The binder covers a largely helical surface of a carrier domain-containing protein from Rhodospirillales, where a stretch of nonpolar side chains is bordered by loops and several arginines. Structures and binding effects alike are computed with a model, and none is measured.

Target sequence: MNYEAVLAVVKEEMFDILDLPANTPFNPTDRFDEYGAISIDIVTIVSCCMRRLRVRVTRDALMEAGSIGELAEIFCAAQE

Starting nanobody (VHH): QVQLQESGGGLVQPGGSLRLSCAASGDTDLIWSVGWYRQAPGHQRELVAVKYPGIEPEYTESVKGRFTISRDNARKMVYLQMNSLKPEDTAVYYCNADRLYLSGGRIAVDTYWGQGTQVTVSS

Predicted structure:
């Protein structure tokens, strides 16, 4: 999957887990907490994305994620 | 904070079996991954098995088909079933857990280790 497809998966999982309306404005540079996410939501989002994308990400890679777009980059890179 | 305590190590003959247990306590809701590492004298600590939510566990090649990691979230336990043990499996085995959380809007990871349990495989 290319970056934009991976970003769409991350967005979908985040919106579902946070129960956000479908028309909520979305920007890949936004942090998760700007959508009201707390730490337990992150565990769930990362886990659901790994399952849906069928990839594993490392602890070192996850520590680089400062935005929704950066998390999508990490998952996109993990497909290789 | 998370505390990890291993148990179930011991002396076993080649070909034997052991089951290691790891009890997790504290703030366990944020634990994302669990794993087992081992360290033999004069060697670096090496990965044995790691389990992530919703995907198949990963194992180092030398233990595939012999060892099985499992997690019981209700009991806050992590297990390593070790079958067909070999002298080369002799080591201190460490339970490991990674916790994910948000710090300053960024994903952060904390890593926790148990104190270790000795496994000795010898005639």

Numbering is sequential along each chain, not an antibody scheme, and all substitutions are in the binder. The starting design is the first reference, and a variant that improves on the reference replaces it.

At the start, CDR1 Trp32 lies against target Val46, Met50, Val57 and Leu62, while CDR2 covers target Ser47, Met50, Arg51 and Arg56. CDR3 supplies nonpolar contacts through Leu100, Leu102, Ile107 and Val109, and its Asp98 pairs with target Arg59.

## Variant 1

Gly54Arg + Arg106His + Ile107Val is computed to be unfavorable. In CDR2, Arg54 reaches target Cys48 but brings positive charge near target Arg51. In CDR3, His106 loses the salt bridge to target Glu70 and the hydrogen bond to the target Glu64 backbone. Val107 keeps the isoleucine's partners, so the charge changes are the likelier cause.

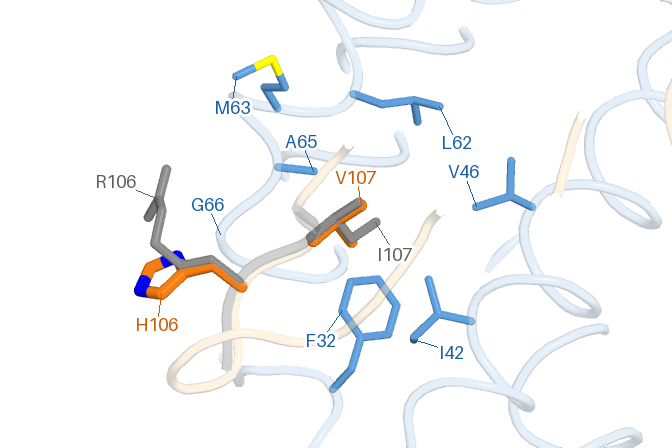
Ile107Val and Arg106His, with old side chains in gray, new ones in orange and target residues, including Phe32, Ile42 and Gly66, in blue. The close-ups each come from a single predicted structure, whose polar contacts are dashed; the text goes by what most predictions agree on, which may be fewer bonds.

## Variant 2

The CDR3 pair Ile107Arg + Thr111Ile is computed to be strongly unfavorable, and the binder cannot be placed reliably. Thr111 only grazes target Arg59 in the reference, whereas Ile107 sits among target Phe32, Ile42, Leu62 and Ala65. That nonpolar pocket probably accommodates a charge poorly.

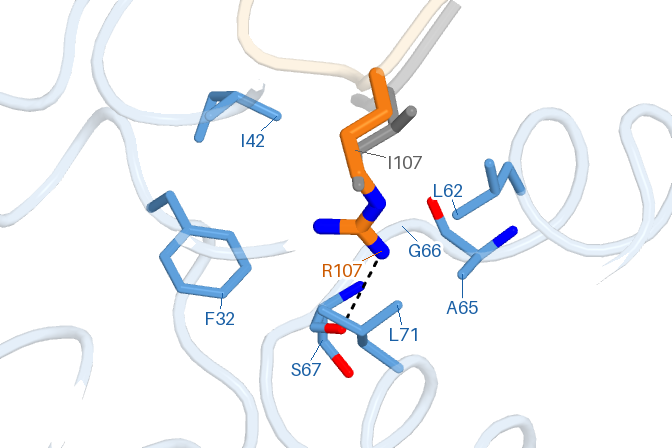
Ile107Arg with target Phe32, Ile42, Leu62 and Ala65.

## Variant 3

Leu100Phe + Val109Gln, also in CDR3, has a strongly unfavorable computed effect. No dependable bound structure emerges. In the reference, Leu100 rests on target Val43, Val46 and Leu62, and Val109 on target Met63. The ring may be too bulky or the glutamine too polar.

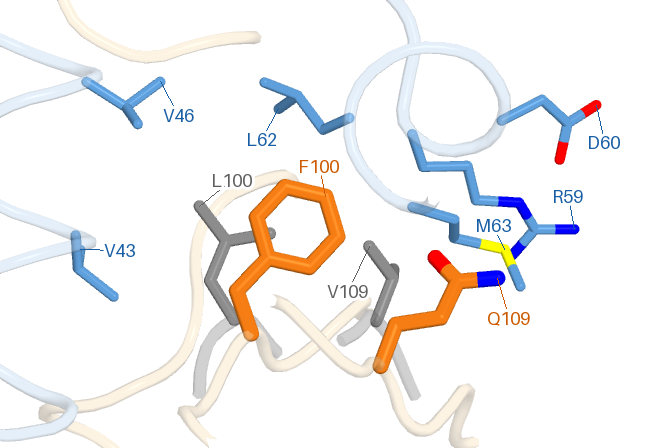
Leu100Phe and Val109Gln with target Val43, Val46, Leu62 and Met63.

## Variant 4

In CDR2, Tyr52Thr + Gly54Leu is computed to be about neutral, and the reference stays. Thr52 keeps target Met50 but gives up target Arg56. Leu54 meets target Ser47, Cys48 and Arg51, where glycine made almost no contact. Gain and loss may cancel, or both may matter little.

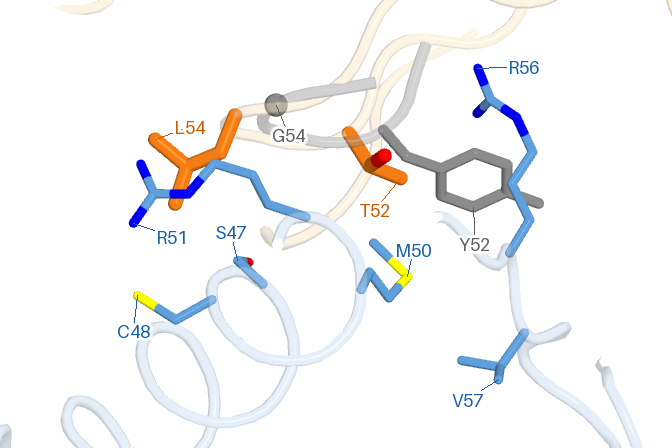
Tyr52Thr and Gly54Leu with target Ser47, Cys48, Met50, Arg51 and Arg56.

## Variant 5

For Tyr52Phe + Leu102Pro, the computed result is strongly unfavorable, leaving the binder's position uncertain. Leu102 in the reference contacts target Ala37, Ile38 and Ile42, and its backbone hydrogen-bonds to target Ser39. Proline restricts the backbone and lacks an amide hydrogen, making it a likelier cause than the lost tyrosine hydroxyl.

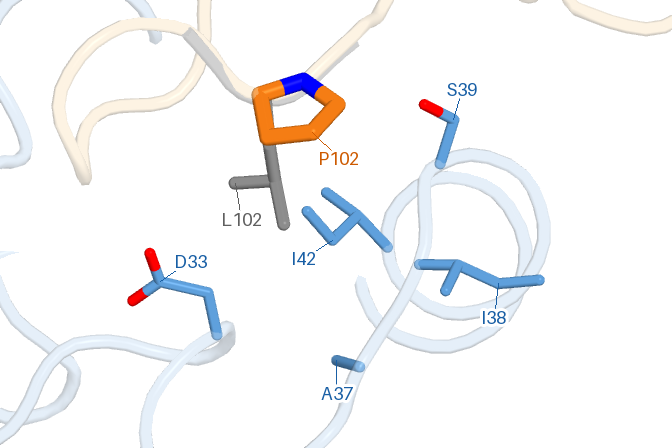
Leu102Pro with target Ala37, Ile38, Ser39 and Ile42.

## Variant 6

Asp98Phe + Gly105Asp, both in CDR3, is computed to be unfavorable. Phe98 loses the salt bridge to target Arg59 and finds no stable partner, and binder Asn96 loses its hydrogen bond to that arginine. Asp105 gains a salt bridge to target Arg31, which apparently does not compensate.

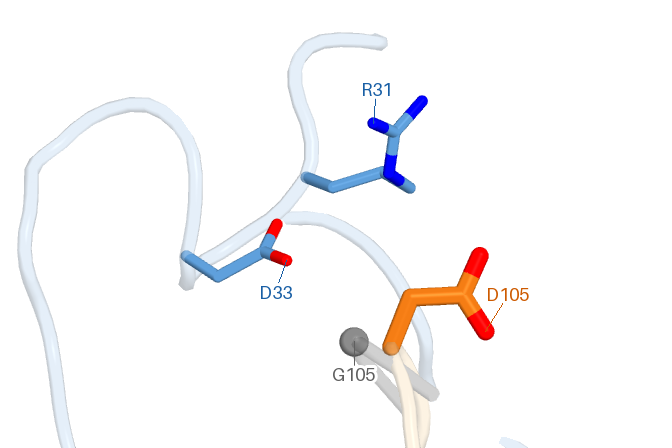
Gly105Asp with target Arg31 and Asp33.

## Variant 7

Combining Leu102Asn + Ile107Phe is computed to be strongly unfavorable. Both original side chains lean on target Ile42, so making one polar and the other bulkier may disturb a shared nonpolar patch. The predicted complex is too uncertain to show new contacts.

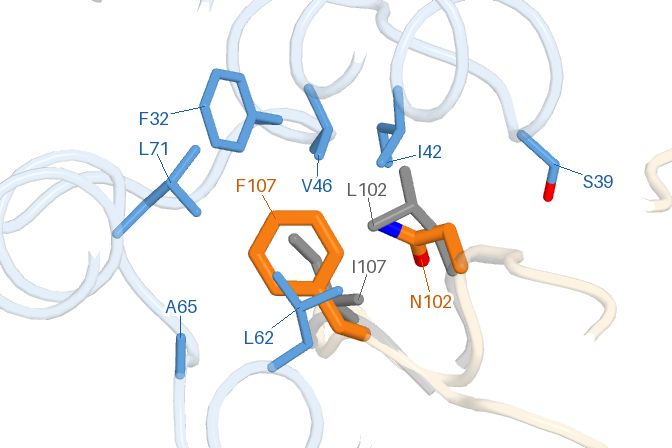
Ile107Phe and Leu102Asn with target Phe32, Ser39, Ile42 and Leu62.

## Variant 8

Ile55Tyr + Asp98Tyr comes out strongly unfavorable in the computation. In CDR2, Tyr55 keeps target Arg51 and Arg56 but loses target Met50. Tyr98 touches target Arg59 without a salt bridge, and the hydrogen bond from binder Asn96 disappears again. Together with variant 6, this suggests that an aromatic ring at 98 suits the arginine poorly.

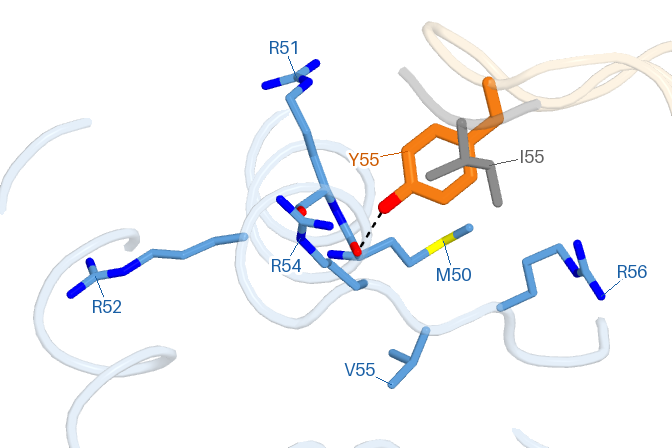
Ile55Tyr with target Met50, Arg51 and Arg56.

## Variant 9

Pro53Ser + Val109Gly + Thr111Ser is computed to be favorable, and all three substitutions enter the new reference. In CDR2, Ser53 replaces proline's packing against target Ser47 with a backbone hydrogen bond. Gly109 largely releases target Met63, and Ser111, like threonine, hardly reaches target Arg59.

Binder Trp32 gains target Thr58 and Arg59, while binder Asn96 loses its bond to target Arg59 and Leu100 leaves target Val43. More flexible loops may let the binder settle differently, but no single substitution can be credited.

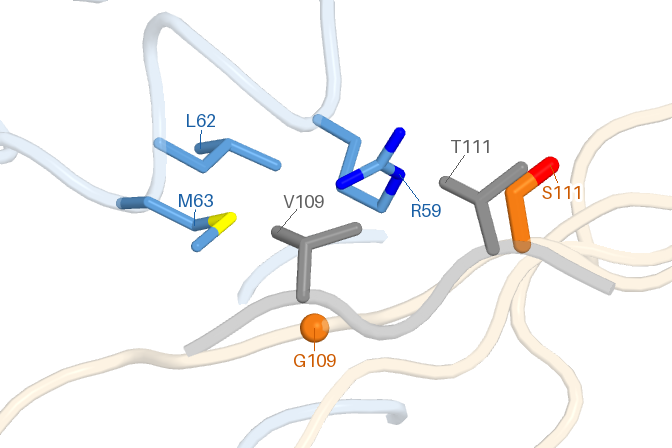
Val109Gly and Thr111Ser with target Arg59, Leu62 and Met63.

## Variant 10

Against the new reference, Tyr52Gly + Glu58Asp + Leu102Asn is computed to be unfavorable. Gly52 loses the ring's contacts with target Met50 and Arg56, and the shorter Asp58 loses the CDR2 salt bridge to that arginine. Asn102 retains its backbone bond to target Ser39 and contact with target Ile42, but leaves target Ala37 and Ile38. These losses plausibly add up.

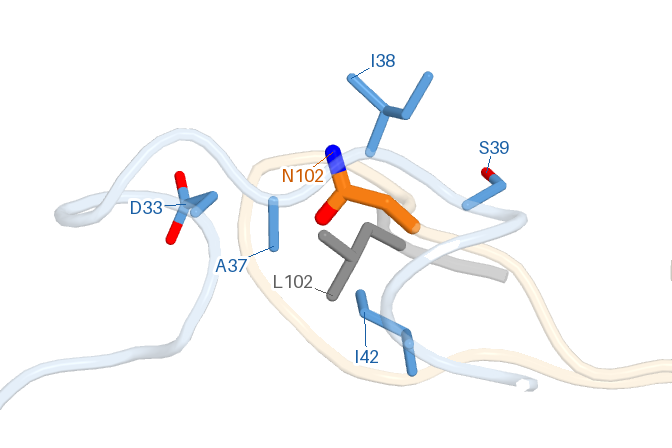
Leu102Asn with target Ala37, Ile38, Ser39 and Ile42.

## Variant 11

The computed effect of Tyr52Phe + Asp98Ser + Gly104Arg is roughly neutral, and it is not carried forward. Phe52 holds target Met50 but loses target Arg56, while Arg104 in CDR3 only skims target Arg31, as glycine does. Ser98 exchanges the salt bridge to target Arg59 for a hydrogen bond, suggesting that an uncharged polar partner can serve here.

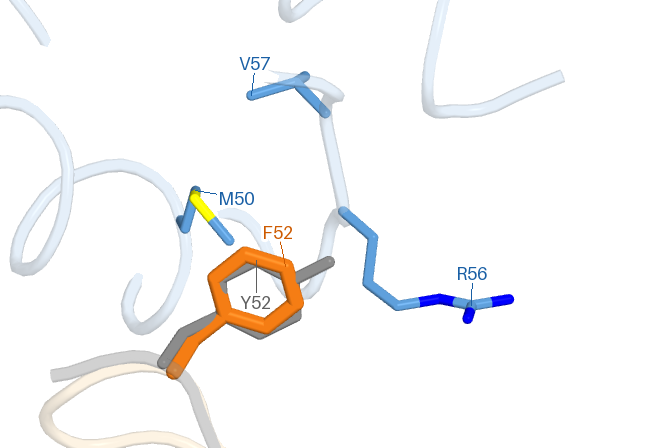
Tyr52Phe with target Met50, Arg56 and Val57.

## Variant 12

Leu100Arg + Gly109His is computed to be strongly unfavorable, with no trustworthy arrangement of the two proteins. Arginine replaces a leucine resting on target Val46 and Leu62, probably forcing charge onto a nonpolar surface. Histidine may also crowd target Arg59 and Met63, which glycine scarcely contacts.

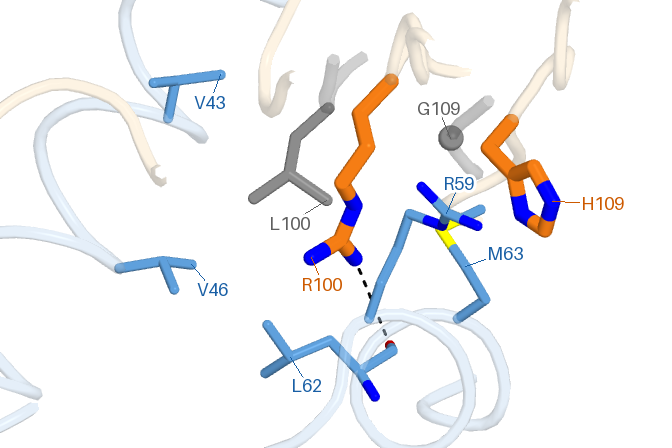
Leu100Arg and Gly109His with target Val46, Arg59, Leu62 and Met63.

## Variant 13

With Tyr52Phe + Ile107Phe + Gly109Val, the computed change is unfavorable. Phe52 keeps the tyrosine's partners, and Val109 packs against target Arg59 and Met63. Phe107 adds target Val46, Ala65 and Leu71, with a backbone hydrogen bond to the alanine. Elsewhere, binder Trp32 loses target Thr58 and Arg59, and Leu102 loses target Ala37. Given the gains, the contacts do not readily explain the result.

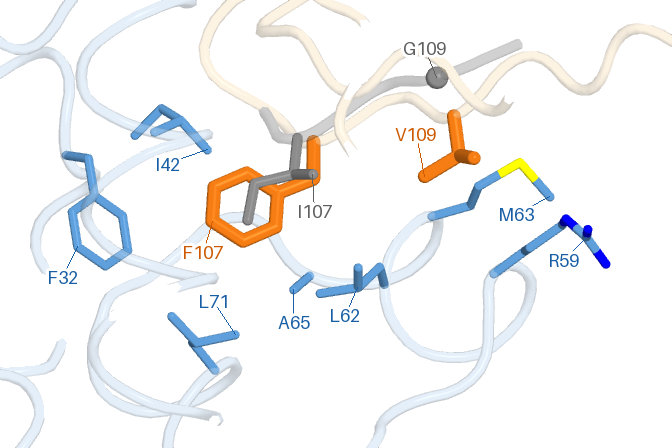
Ile107Phe and Gly109Val with target Phe32, Ile42, Arg59, Met63 and Leu71.

## Variant 14

The CDR3 set Asp98Glu + Tyr101Arg + Ile107Gln is computed to be strongly unfavorable and yields no reliable complex. Glu98 preserves the negative charge, and Tyr101 only brushes target Ser39 in the reference. The likeliest problem is a polar glutamine where isoleucine meets target Phe32, Ile42 and Leu62.

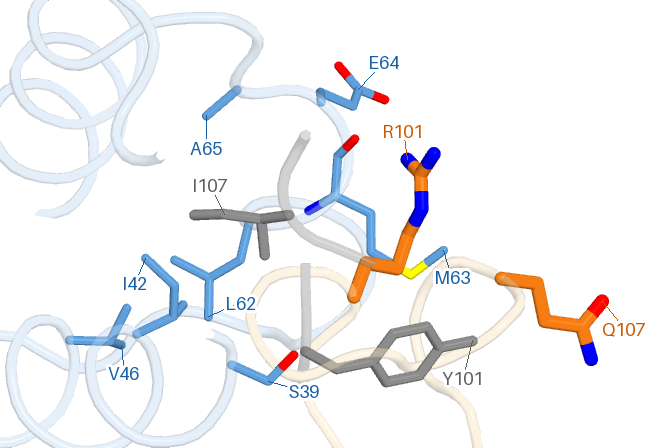
Ile107Gln and Tyr101Arg laid onto the reference's pose, with target Ser39, Ile42 and Leu62.

## Variant 15

Trp32Leu + Asp98Glu is computed to be favorable, and both substitutions join the reference. Tryptophan's broad footprint, including target Val43, Val46, Val57 and Leu62, shrinks to leucine's contact with target Met50. Glu98 keeps the salt bridge to target Arg59 with a longer side chain.

Binder Tyr52 gains a hydrogen bond to the target Val57 backbone, and the Gly105 backbone gains one to target Arg31. Binder Ile107 trades target Leu62 for Met63. A smaller CDR1 residue and a longer acid may together allow better seating, though their effects are not separated.

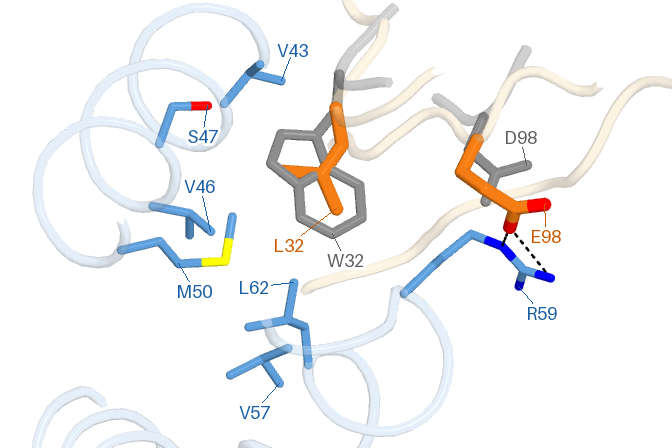
Trp32Leu and Asp98Glu with target Val46, Met50, Val57 and Arg59.

## Variant 16

Leu32Gln + Leu100Met + Asp110Ser is computed to be strongly unfavorable. Gln32 makes only glancing contact with target Met50, and Ser110 in CDR3 loses a backbone hydrogen bond to target Arg59, although binder Arg99 gains one. Met100 leaves target Leu62 and adds target Ile42, Val43 and Arg59. The hydrogen bonds gained in variant 15 vanish, suggesting a shift in how the binder sits.

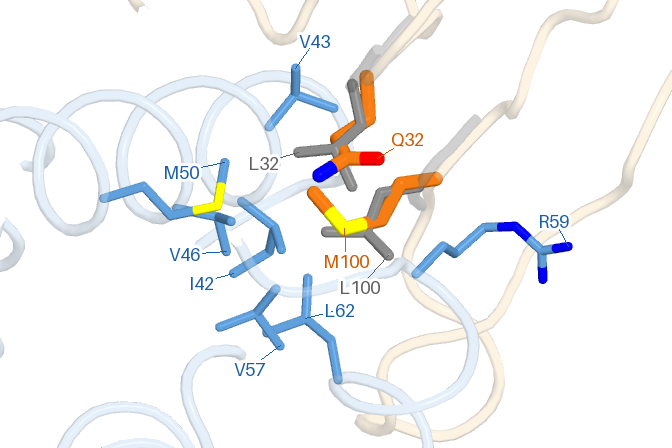
Leu100Met and Leu32Gln with target Val43, Val46, Met50, Arg59 and Leu62.

## What the predictions favor

The best design is variant 15, which carries Trp32Leu + Pro53Ser + Asp98Glu + Val109Gly + Thr111Ser. It is computed to be strongly favorable relative to the start, and its interface is predicted with confidence.

Final sequence: QVQLQESGGGLVQPGGSLRLSCAASGDTDLILSVGWYRQAPGHQRELVAVKYSGIEPEYTESVKGRFTISRDNARKMVYLQMNSLKPEDTAVYYCNAERLYLSGGRIAGDSYWGQGTQVTVSS

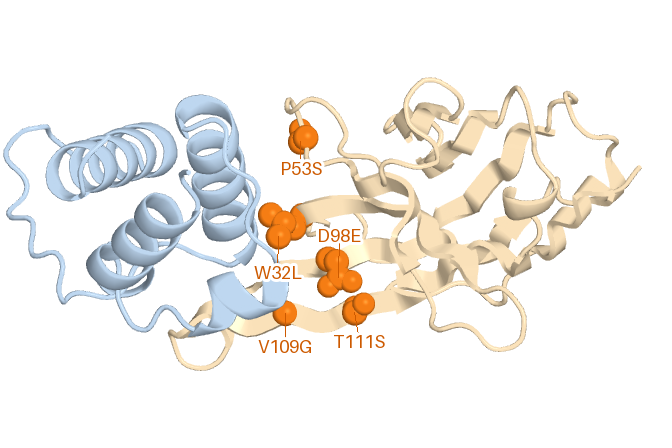
The whole final complex, with the target in pale blue, the binder in pale orange and side chains that differ from the start as orange spheres.

Every variant combines substitutions, so preferences at single positions are inferences. The predictions favor an aliphatic CDR3 core: Leu100 on target Val46 and Leu62, Leu102 on target Ala37, Ile38 and Ile42, and Ile107 on target Ile42 and Met63. Binder Leu32, Tyr52 and Ile55 form another nonpolar cluster around target Met50.

At the edges, they favor acids that reach the target's arginines, with Glu58 facing target Arg56 and Glu98 facing target Arg59, although serine appears tolerated at 98. Small residues at binder positions 53, 109 and 111 are favored as a set.

The changes to avoid in the binder are charged, polar or aromatic side chains at 100 and 107, proline or asparagine at 102, aromatic rings at 98, and probably positive charge beside target Arg51. Broader contact alone does not make a better predicted binder.